Q: The target is a SET domain-containing protein from Oomycota, with this sequence: MSSSVEGVVTTTGSDGARAVQDGVEMRPSLIPGAGMGLFATRAHKRGDVVCEYVGTIFPNKVAWKRTDKAYLMKLGEGKYVDALEHPEVLARYINDCRRRAEYNVVFDKRPSEDRALVIALRDIGVDEELYVDYGRFYWIAYNLLHPEHPVR

The starting minibinder has this sequence: MTLDELEREFTREVEPYRRAAERARRRAGGAMSEHDALKRFIHGIAVLLEQMASESPDIRRLLREQE

The two are predicted to dock like this:
């Protein structure tokens, strides 16, 4: 049996996860040195759900004790979602470009649904890279580590 | 708590995350850029700050002053 990314025997099907990620794909990021990013493969209108951030759900206290927190996202209501072991979750590849004018998606956190939706902030054209603001605590952390060169 | 005390506690608490980011970069065998390693480290620190702010009104207040 030939093996390919497109040739998997079982797809996510039509339940919702695959359909929500339809219209994006990973490519090398336009941000120098950032590795992979996430790009639109079709147009998305302002307000569209582009994809979703899902993964393993941890209570706050469990999430806080994890050593590798790079893909943890606070959902609220005492929960985090962790995409560390979920490379198939394309939303984990969305970069923060650190330029407010260029953000084109936002995380809409849905703790009762154990996910965050990725919502288009404006119309997004084919082949545009998606950029999201990682949030207040990310920028505070950045500025504490770079006191002489703060951003934001 | 004072800002100096927060800074010292912060420095001590972040060192495991710095080491984890360095290990991830070494495991990638040079494929992971310095920029990506830094981003992963800062994400880890952001979660630590969320924890500290949720556990202490003093820290929450000090972090508001950093904005």
């Amino acid at each position: 049996m030939s093996s390919s990314v497109e040739g998997v025997v079982t797809t996510t099907g039509s339940d919702g996860a695959r359909a929500v990620q339809d219209g994006v794909e990973m490519r090398p990021s336009l941000i120098p040195g950032a590795g992979m990013g996430l790009f639109a493969t079709r147009a998305h209108k302002r307000g569209d759900v582009v994809c979703e951030y899902v993964g393993t759900i941890f209570p706050n206290k469990v999430a806080w004790k994890r050593t590798d927190k790079a893909y943890l996202m606070k959902l609220g209501e005492g929960k985090y979602v962790d995409a560390l072991e979920h490379p198939e979750v394309l939303a984990r590849y969305i970069n923060d470009c650190r330029r407010r004018a260029e953000y084109n998606v936002v995380f809409d956190k849905r703790p009762s649904e154990d996910r965050a939706l990725v919502i288009a902030l404006r119309d997004i054209g084919v082949d545009e890279e998606l950029y999201v603001d990682y949030g207040r605590f990310y920028w505070i952390a950045y500025n504490l580590l770079h006191p002489e060169h703060p951003v934001r | 708590m004072t800002l100096d005390e927060l800074e010292r506690e912060f420095t001590r608490e972040v060192e495991p995350y710095r080491r984890a980011a360095e290990r991830a970069r070494r495991r990638a065998g040079g494929a992971m850029s310095e920029h990506d390693a830094l981003k992963r480290f800062i994400h880890g620190i952001a979660v630590l700050l969320e924890q500290m702010a949720s556990e202490s009104p003093d820290i929450r207040r000090l972090l508001r002053e950093q904005e």

A: All structures and binding outcomes here are computed predictions, not measurements.

Q: The binder's Gln51, in helix 2, rests against the target's Trp64. Does aspartate in place of Gln51 help, hurt, or make no difference?

A: It is predicted to hurt. No reliable bound arrangement emerges, so there are no new contacts to interpret. A shorter, charged side chain may be a poor partner for the tryptophan ring.

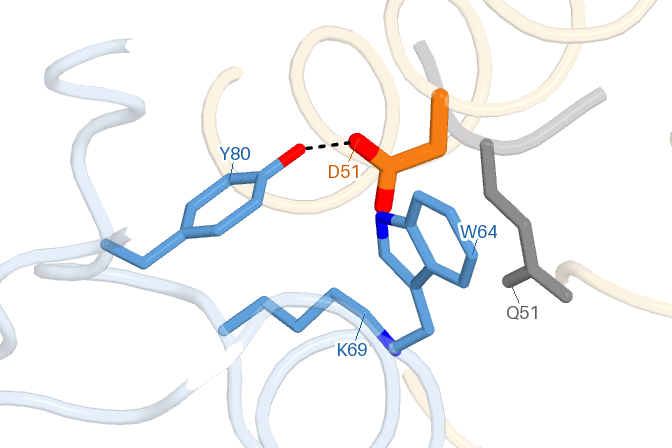
Aspartate in place of Gln51 near target Trp64, Lys69 and Tyr80, with the old side chain gray, the new one orange and target residues blue. Dashes in these pictures mark polar contacts in a single prediction; the description keeps to bonds found in a majority of the models.

Q: Binder Val47, also in helix 2, nestles against target Lys69, Leu72 and Tyr80. What does glutamate in place of Val47 do to affinity?

A: It lowers predicted affinity, and again the complex cannot be modelled with confidence. Burying a charge in this largely nonpolar patch is probably costly. The starting design remains the best so far.

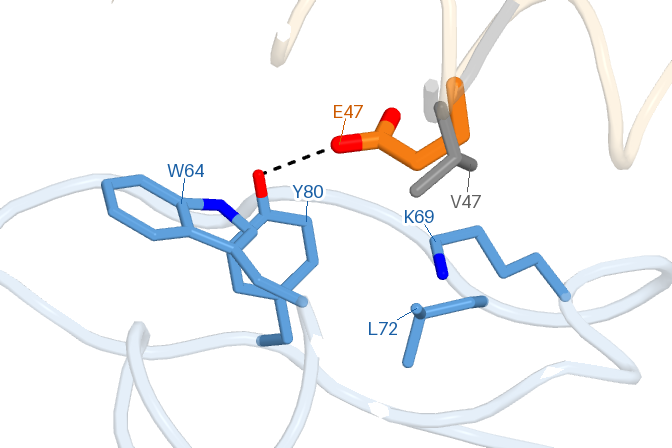
Glutamate in place of Val47, with target Trp64, Lys69, Leu72 and Tyr80.

Q: Early in helix 2, binder His35 leans on the target loop at Gly33 and Ala34. With glycine in place of His35, is binding up, down, or flat?

A: Up, in the prediction, and the substitution is carried forward. The glycine only grazes the loop, but binder Asp36 now meets target Gly35 and hydrogen-bonds to the backbone of target Met36, while binder Lys39 bonds to the backbone of target Ala34. Removing the ring seems to let these neighbours settle against the loop.

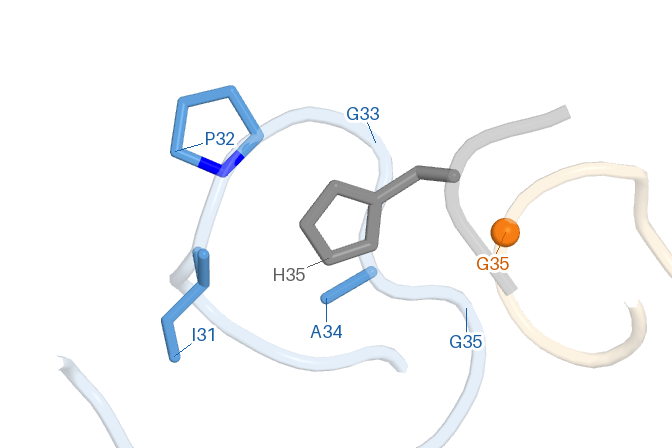
Glycine in place of binder His35, beside the target loop from Ile31 to Gly35.

Q: Binder Glu55, in helix 2, hardly reaches target Trp64. Does tryptophan in place of Glu55 make a stronger or weaker binder than the best design so far?

A: A weaker one, as modelled. The new ring does lie against Trp64, but binder Leu49 loses contact with target Phe137. One added contact may come at the expense of fit further along the helix.

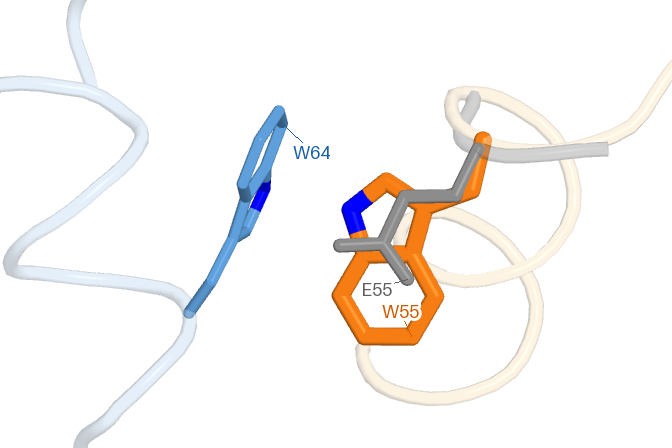
Tryptophan in place of Glu55, with target Trp64.

Q: In helix 2, binder Lys39 hydrogen-bonds to target Asn95 and the backbone of Ala34 and Met36, while binder Gly44 skims target Lys69 and Ala70. Are arginine in place of Lys39 and lysine in place of Gly44 likely to make the binder stickier?

A: No, it is predicted to be less sticky. Both new side chains make only glancing contact, the Lys39 hydrogen bonds vanish, and binder Asp36 loses its bond to target Met36. New bonds to target Gly33 apparently don't compensate, though neither substitution can be blamed alone.

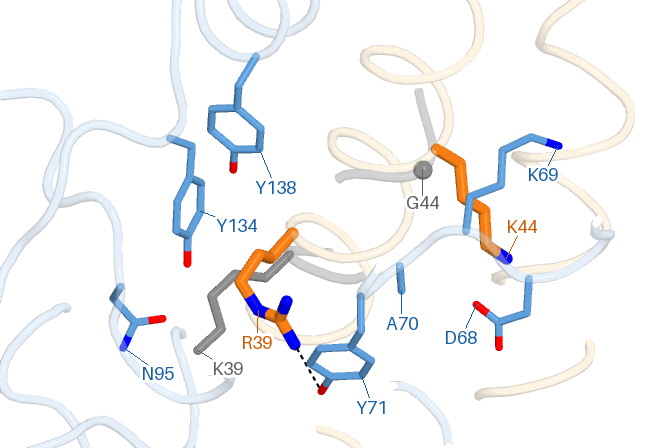
Arginine in place of Lys39 and lysine in place of Gly44, with target residues including Lys69, Ala70, Tyr71 and Asn95.

Q: Binder Gln51 still rests on target Trp64. How does glutamate in place of Gln51 rate: helpful, harmful, or neutral?

A: Harmful to predicted binding. Glutamate keeps the Trp64 contact, and the binder even gains some packing elsewhere, so the contacts don't explain the drop.

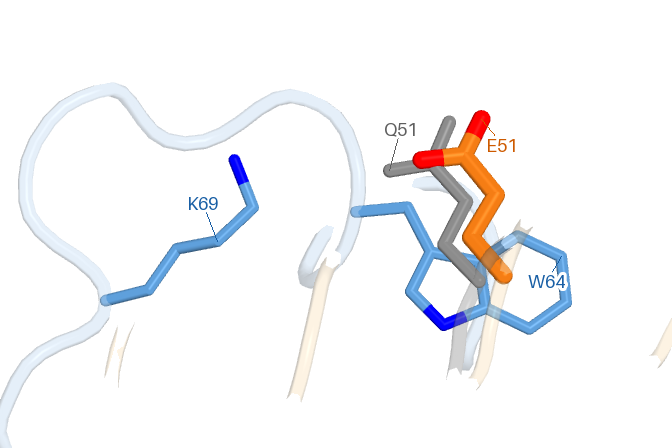
Glutamate in place of Gln51, with target Trp64 and Lys69.

Q: What does methionine in place of Val47, the binder residue against target Lys69, Leu72 and Tyr80, do to affinity?

A: It lowers computed affinity. Methionine keeps Lys69 and Leu72 but loses Tyr80, and binder Leu49 parts from target Phe137. The longer side chain probably fits this space poorly despite being nonpolar.

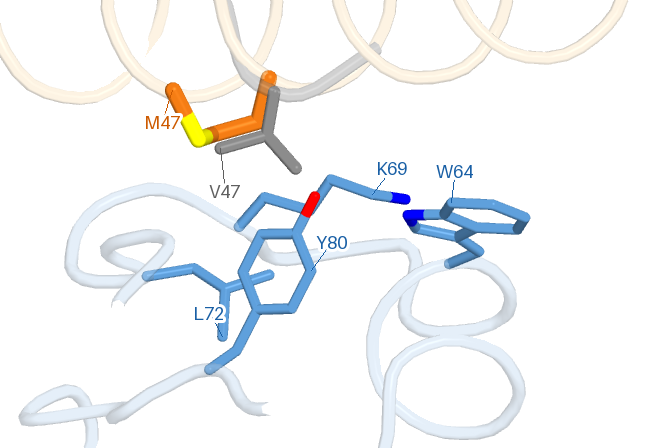
Methionine in place of Val47, with target Trp64, Lys69, Leu72 and Tyr80.

Q: Binder Glu7, in helix 1, has no consistent contact with the target. Up, down, or flat: binding with arginine in place of Glu7?

A: Up, as predicted, so it joins the glycine at position 35 in the best design so far. Arginine hydrogen-bonds to the backbone of target Leu144 and lies against Leu144 and Pro147. Binder Leu6 and Phe10 gain packing nearby, although binder Ile42 loses target Ala141. Arginine's reach and hydrogen-donating tip plausibly anchor helix 1.

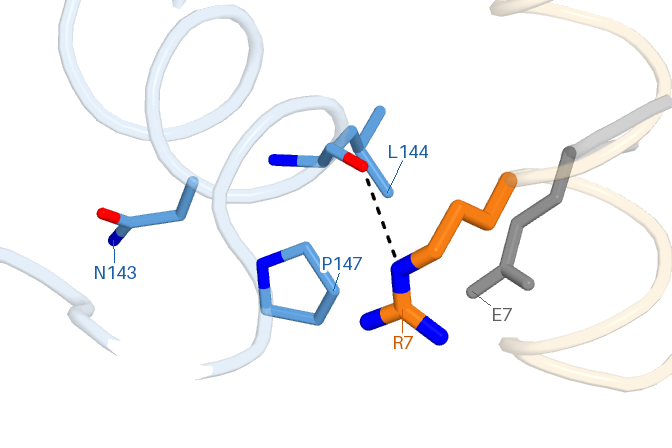
Arginine in place of Glu7, with target Asn143, Leu144 and Pro147.

Q: Binder Arg7 now holds target Leu144 and Pro147, and binder Gly35 brushes the target loop around Ala34. With lysine in place of Arg7 and alanine in place of Gly35, is the binder stronger or weaker?

A: Weaker, by prediction. Lysine touches Leu144 but loses the backbone bond and Pro147, and binder Leu6 and Phe10 give up some packing. Alanine meets target Ala34. The lost anchor is a plausible cause, but added bulk at position 35 could also contribute.

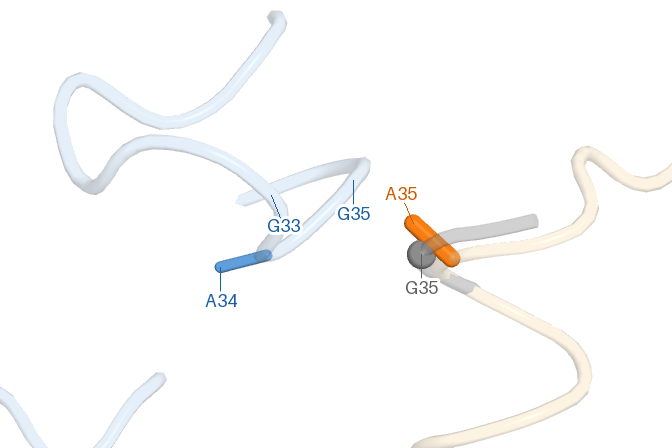
Alanine in place of binder Gly35, with target Gly33, Ala34 and Gly35.

Q: Binder Leu63, in helix 3, sits on target Phe137 and Ile140. Is valine in place of Leu63 likely to make the binder stickier?

A: Yes, it is expected to be stickier, and valine is kept. It retains Phe137, loses Ile140 and brings no gains elsewhere, so the contacts leave the improvement unexplained.

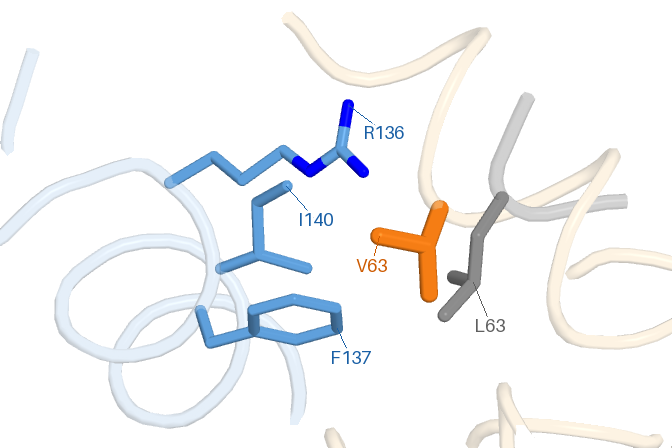
Valine in place of Leu63, with target Arg136, Phe137 and Ile140.

Q: In this updated design, binder Gln51 again lies on target Trp64. Does glutamate in place of Gln51 help, hurt, or make no difference here?

A: Predicted binding is about the same, so glutamine stays. Glutamate keeps the Trp64 contact, and binder Glu50 gains a salt bridge to target Lys74. Since the same substitution fares worse in the earlier design, its effect may depend on the rest of the binder.

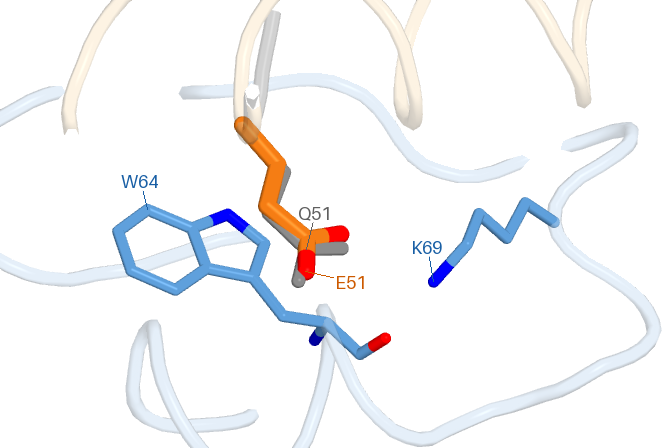
Glutamate in place of Gln51, beside target Trp64 and Lys69.

Q: Binder Tyr17, in helix 1, lies against target Thr67 and Lys69 and hydrogen-bonds to the latter. What does alanine in place of Tyr17 do to affinity?

A: It lowers modelled affinity. Alanine scarcely reaches Thr67 and loses Lys69. Binder Ala20 picks up target Thr67 and Asp68, but that apparently cannot replace tyrosine's broad ring and hydrogen bond.

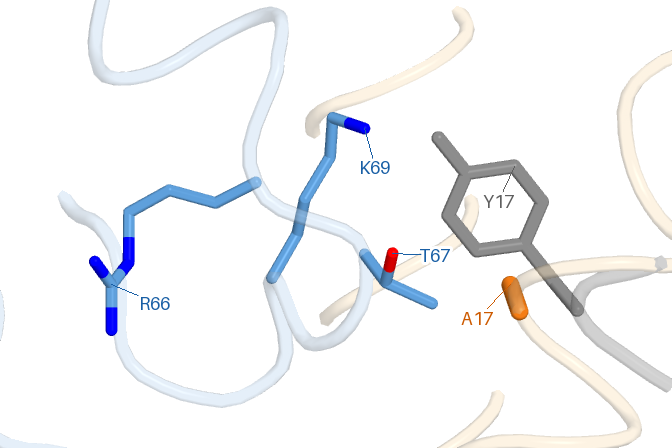
Alanine in place of Tyr17, with target Arg66, Thr67 and Lys69.

Q: Binder Leu48, in helix 2, only brushes target Lys69. Is binding up, down, or flat with glutamine in place of Leu48?

A: Down, in the prediction. Glutamine's contact is just as faint, but binder Val47 loses target Tyr80. Leucine may support the binder's own packing and so help position its neighbour.

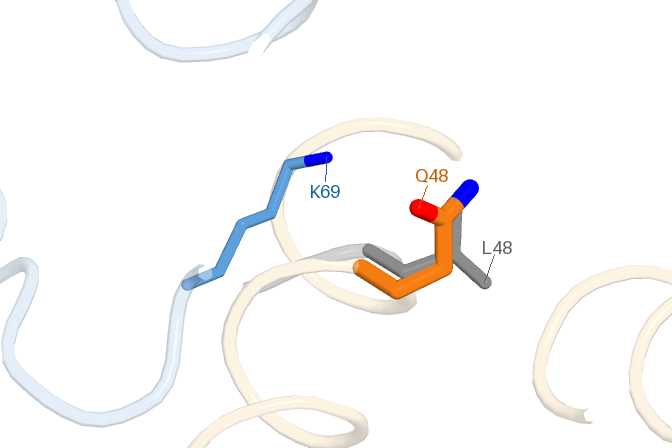
Glutamine in place of Leu48, with target Lys69.

Q: Along helix 2, binder Val47 contacts target Lys69, Leu72 and Tyr80, and binder Ala53 contacts target Phe137. Do glutamate in place of Val47 and isoleucine in place of Ala53 give a stronger or weaker binder?

A: A far weaker one, as computed. Glutamate hydrogen-bonds to target Trp64 and Tyr80 but gives up valine's packing, while isoleucine stays on Phe137. Binder Glu50 loses its bond to Tyr80, and binder Ser54 leaves Trp64. Glutamate is unfavorable alone in the starting design and probably contributes here, but isoleucine's share is unknown.

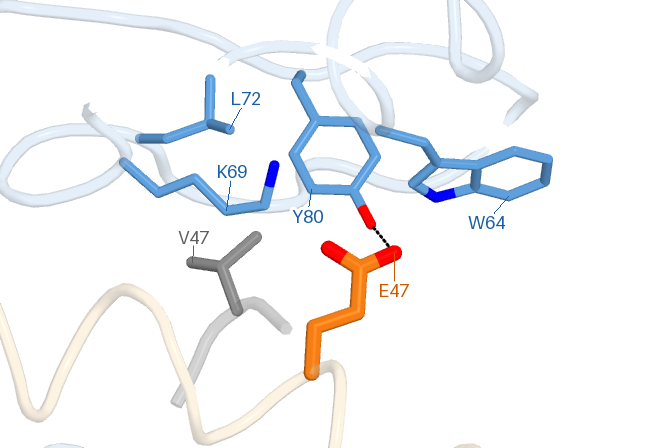
Glutamate in place of Val47, among target Trp64, Lys69, Leu72 and Tyr80.

Q: Binder Asp36, in helix 2, touches target Gly35 and bonds to the backbone of target Met36. Is glycine in place of Asp36 likely to make the binder stickier?

A: No, it is predicted to be much less sticky. Glycine forms a backbone hydrogen bond with target Gly33, but both this position and binder Lys39 lose their bonds to Met36. Aspartate seems to organize the grip on this loop, and a second consecutive glycine may also loosen the helix.

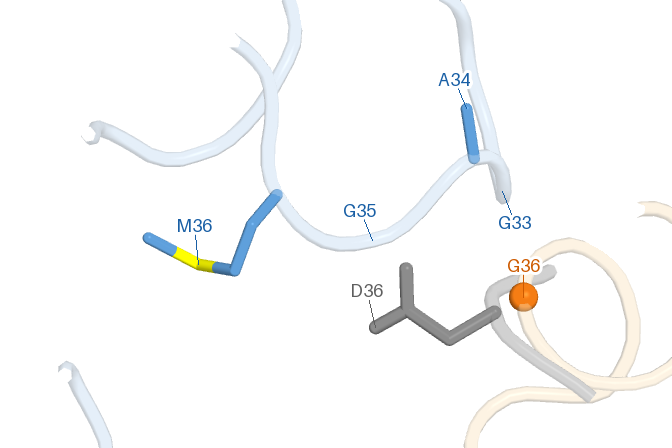
Glycine in place of Asp36, with the target loop from Gly33 to Met36.

Q: How about alanine in place of Val47, the binder's contact with target Lys69, Leu72 and Tyr80: helpful, harmful, or neutral?

A: Neutral for predicted binding, so valine stays. Alanine keeps only Lys69, while binder Val14 gains target Leu145. This site appears to tolerate a smaller side chain better than a longer or charged one.

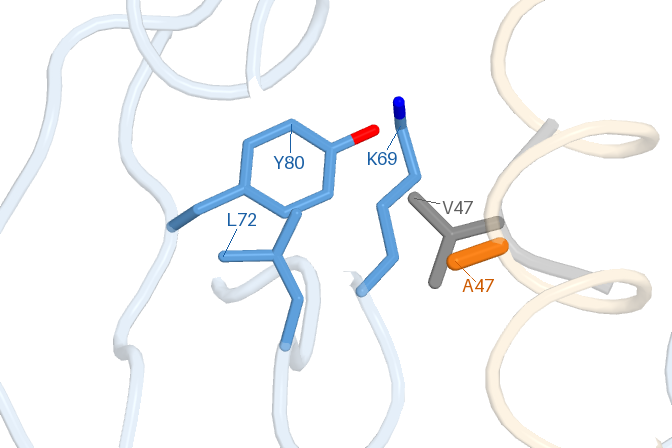
Alanine in place of Val47, with target Lys69, Leu72 and Tyr80.

Q: In helix 2, binder Gly44 skims target Lys69 and Ala70, and binder Ile45 presses on target Ala141 and Leu145. What do serine in place of Gly44 and alanine in place of Ile45 do to affinity?

A: They raise predicted affinity greatly, and both are kept. Serine rests on Lys69 and hydrogen-bonds to the backbone of Lys69 and Ala70, while alanine only grazes isoleucine's former partners. Binder Val14 gains target Leu145, and binder Glu50 trades its bond to target Tyr80 for a salt bridge with target Lys74. A small hydroxyl plausibly suits the exposed backbone, and less bulk next door may help the helix settle, but the two effects cannot be separated.

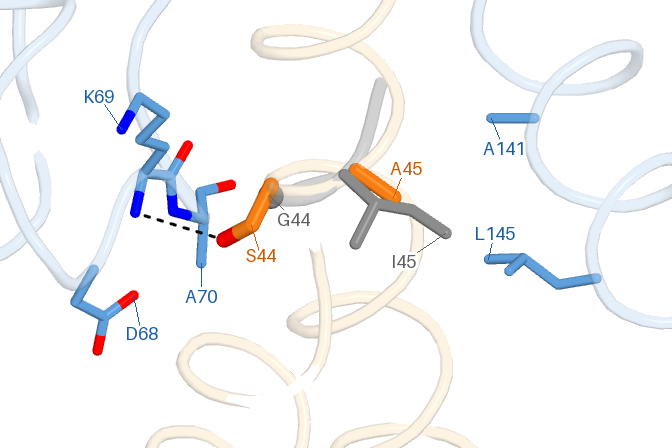
Serine in place of Gly44 and alanine in place of Ile45, with target Asp68, Lys69, Ala70, Ala141 and Leu145.

Q: Which design is best overall?

A: The binder carrying Arg7, Gly35, Ser44, Ala45 and Val63. It is predicted to bind far better than the start, and its interface is modelled with confidence.

Its sequence is: MTLDELRREFTREVEPYRRAAERARRRAGGAMSEGDALKRFIHSAAVLLEQMASESPDIRRLVREQE

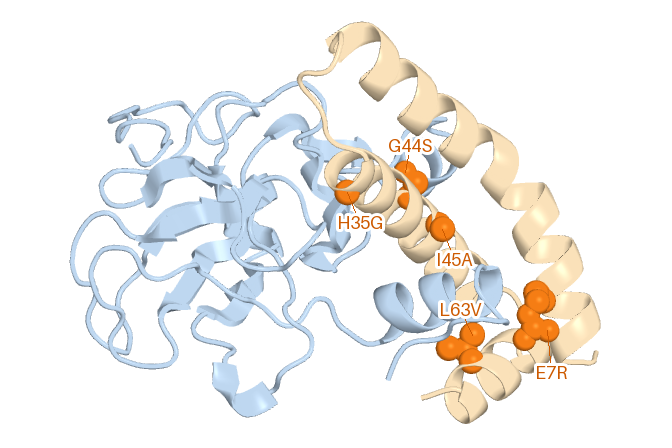
The whole final complex, with the target pale blue, the binder pale orange and side chains that differ from the start as orange spheres.

Q: What does this target want from a binder?

A: The predictions favor hydrogen bonds to the target's exposed backbone. Binder Asp36 and Lys39 hold the target loop from Ala34 to Met36, apparently helped by glycine at binder position 35. Binder Arg7 reaches target Leu144, and binder Ser44, favored together with Ala45, reaches target Lys69 and Ala70.

Around these bonds, they favor close packing. Binder Tyr17 covers target Thr67 and Lys69, position 47 suits a small nonpolar residue, Gln51 offers target Trp64 an uncharged partner, and valine is preferred to leucine at position 63. Binder Phe10, Ile42, His43, Ala46 and Leu49 cover the target's nonpolar surface from Tyr134 to Leu145, although none of them is varied here.

The predictions argue against long or acidic side chains at binder position 47, histidine at 35, aspartate at 51 and tryptophan at 55. They also disfavor trimming Asp36 or Tyr17, and putting glutamine in place of Leu48, even though that residue hardly meets the target.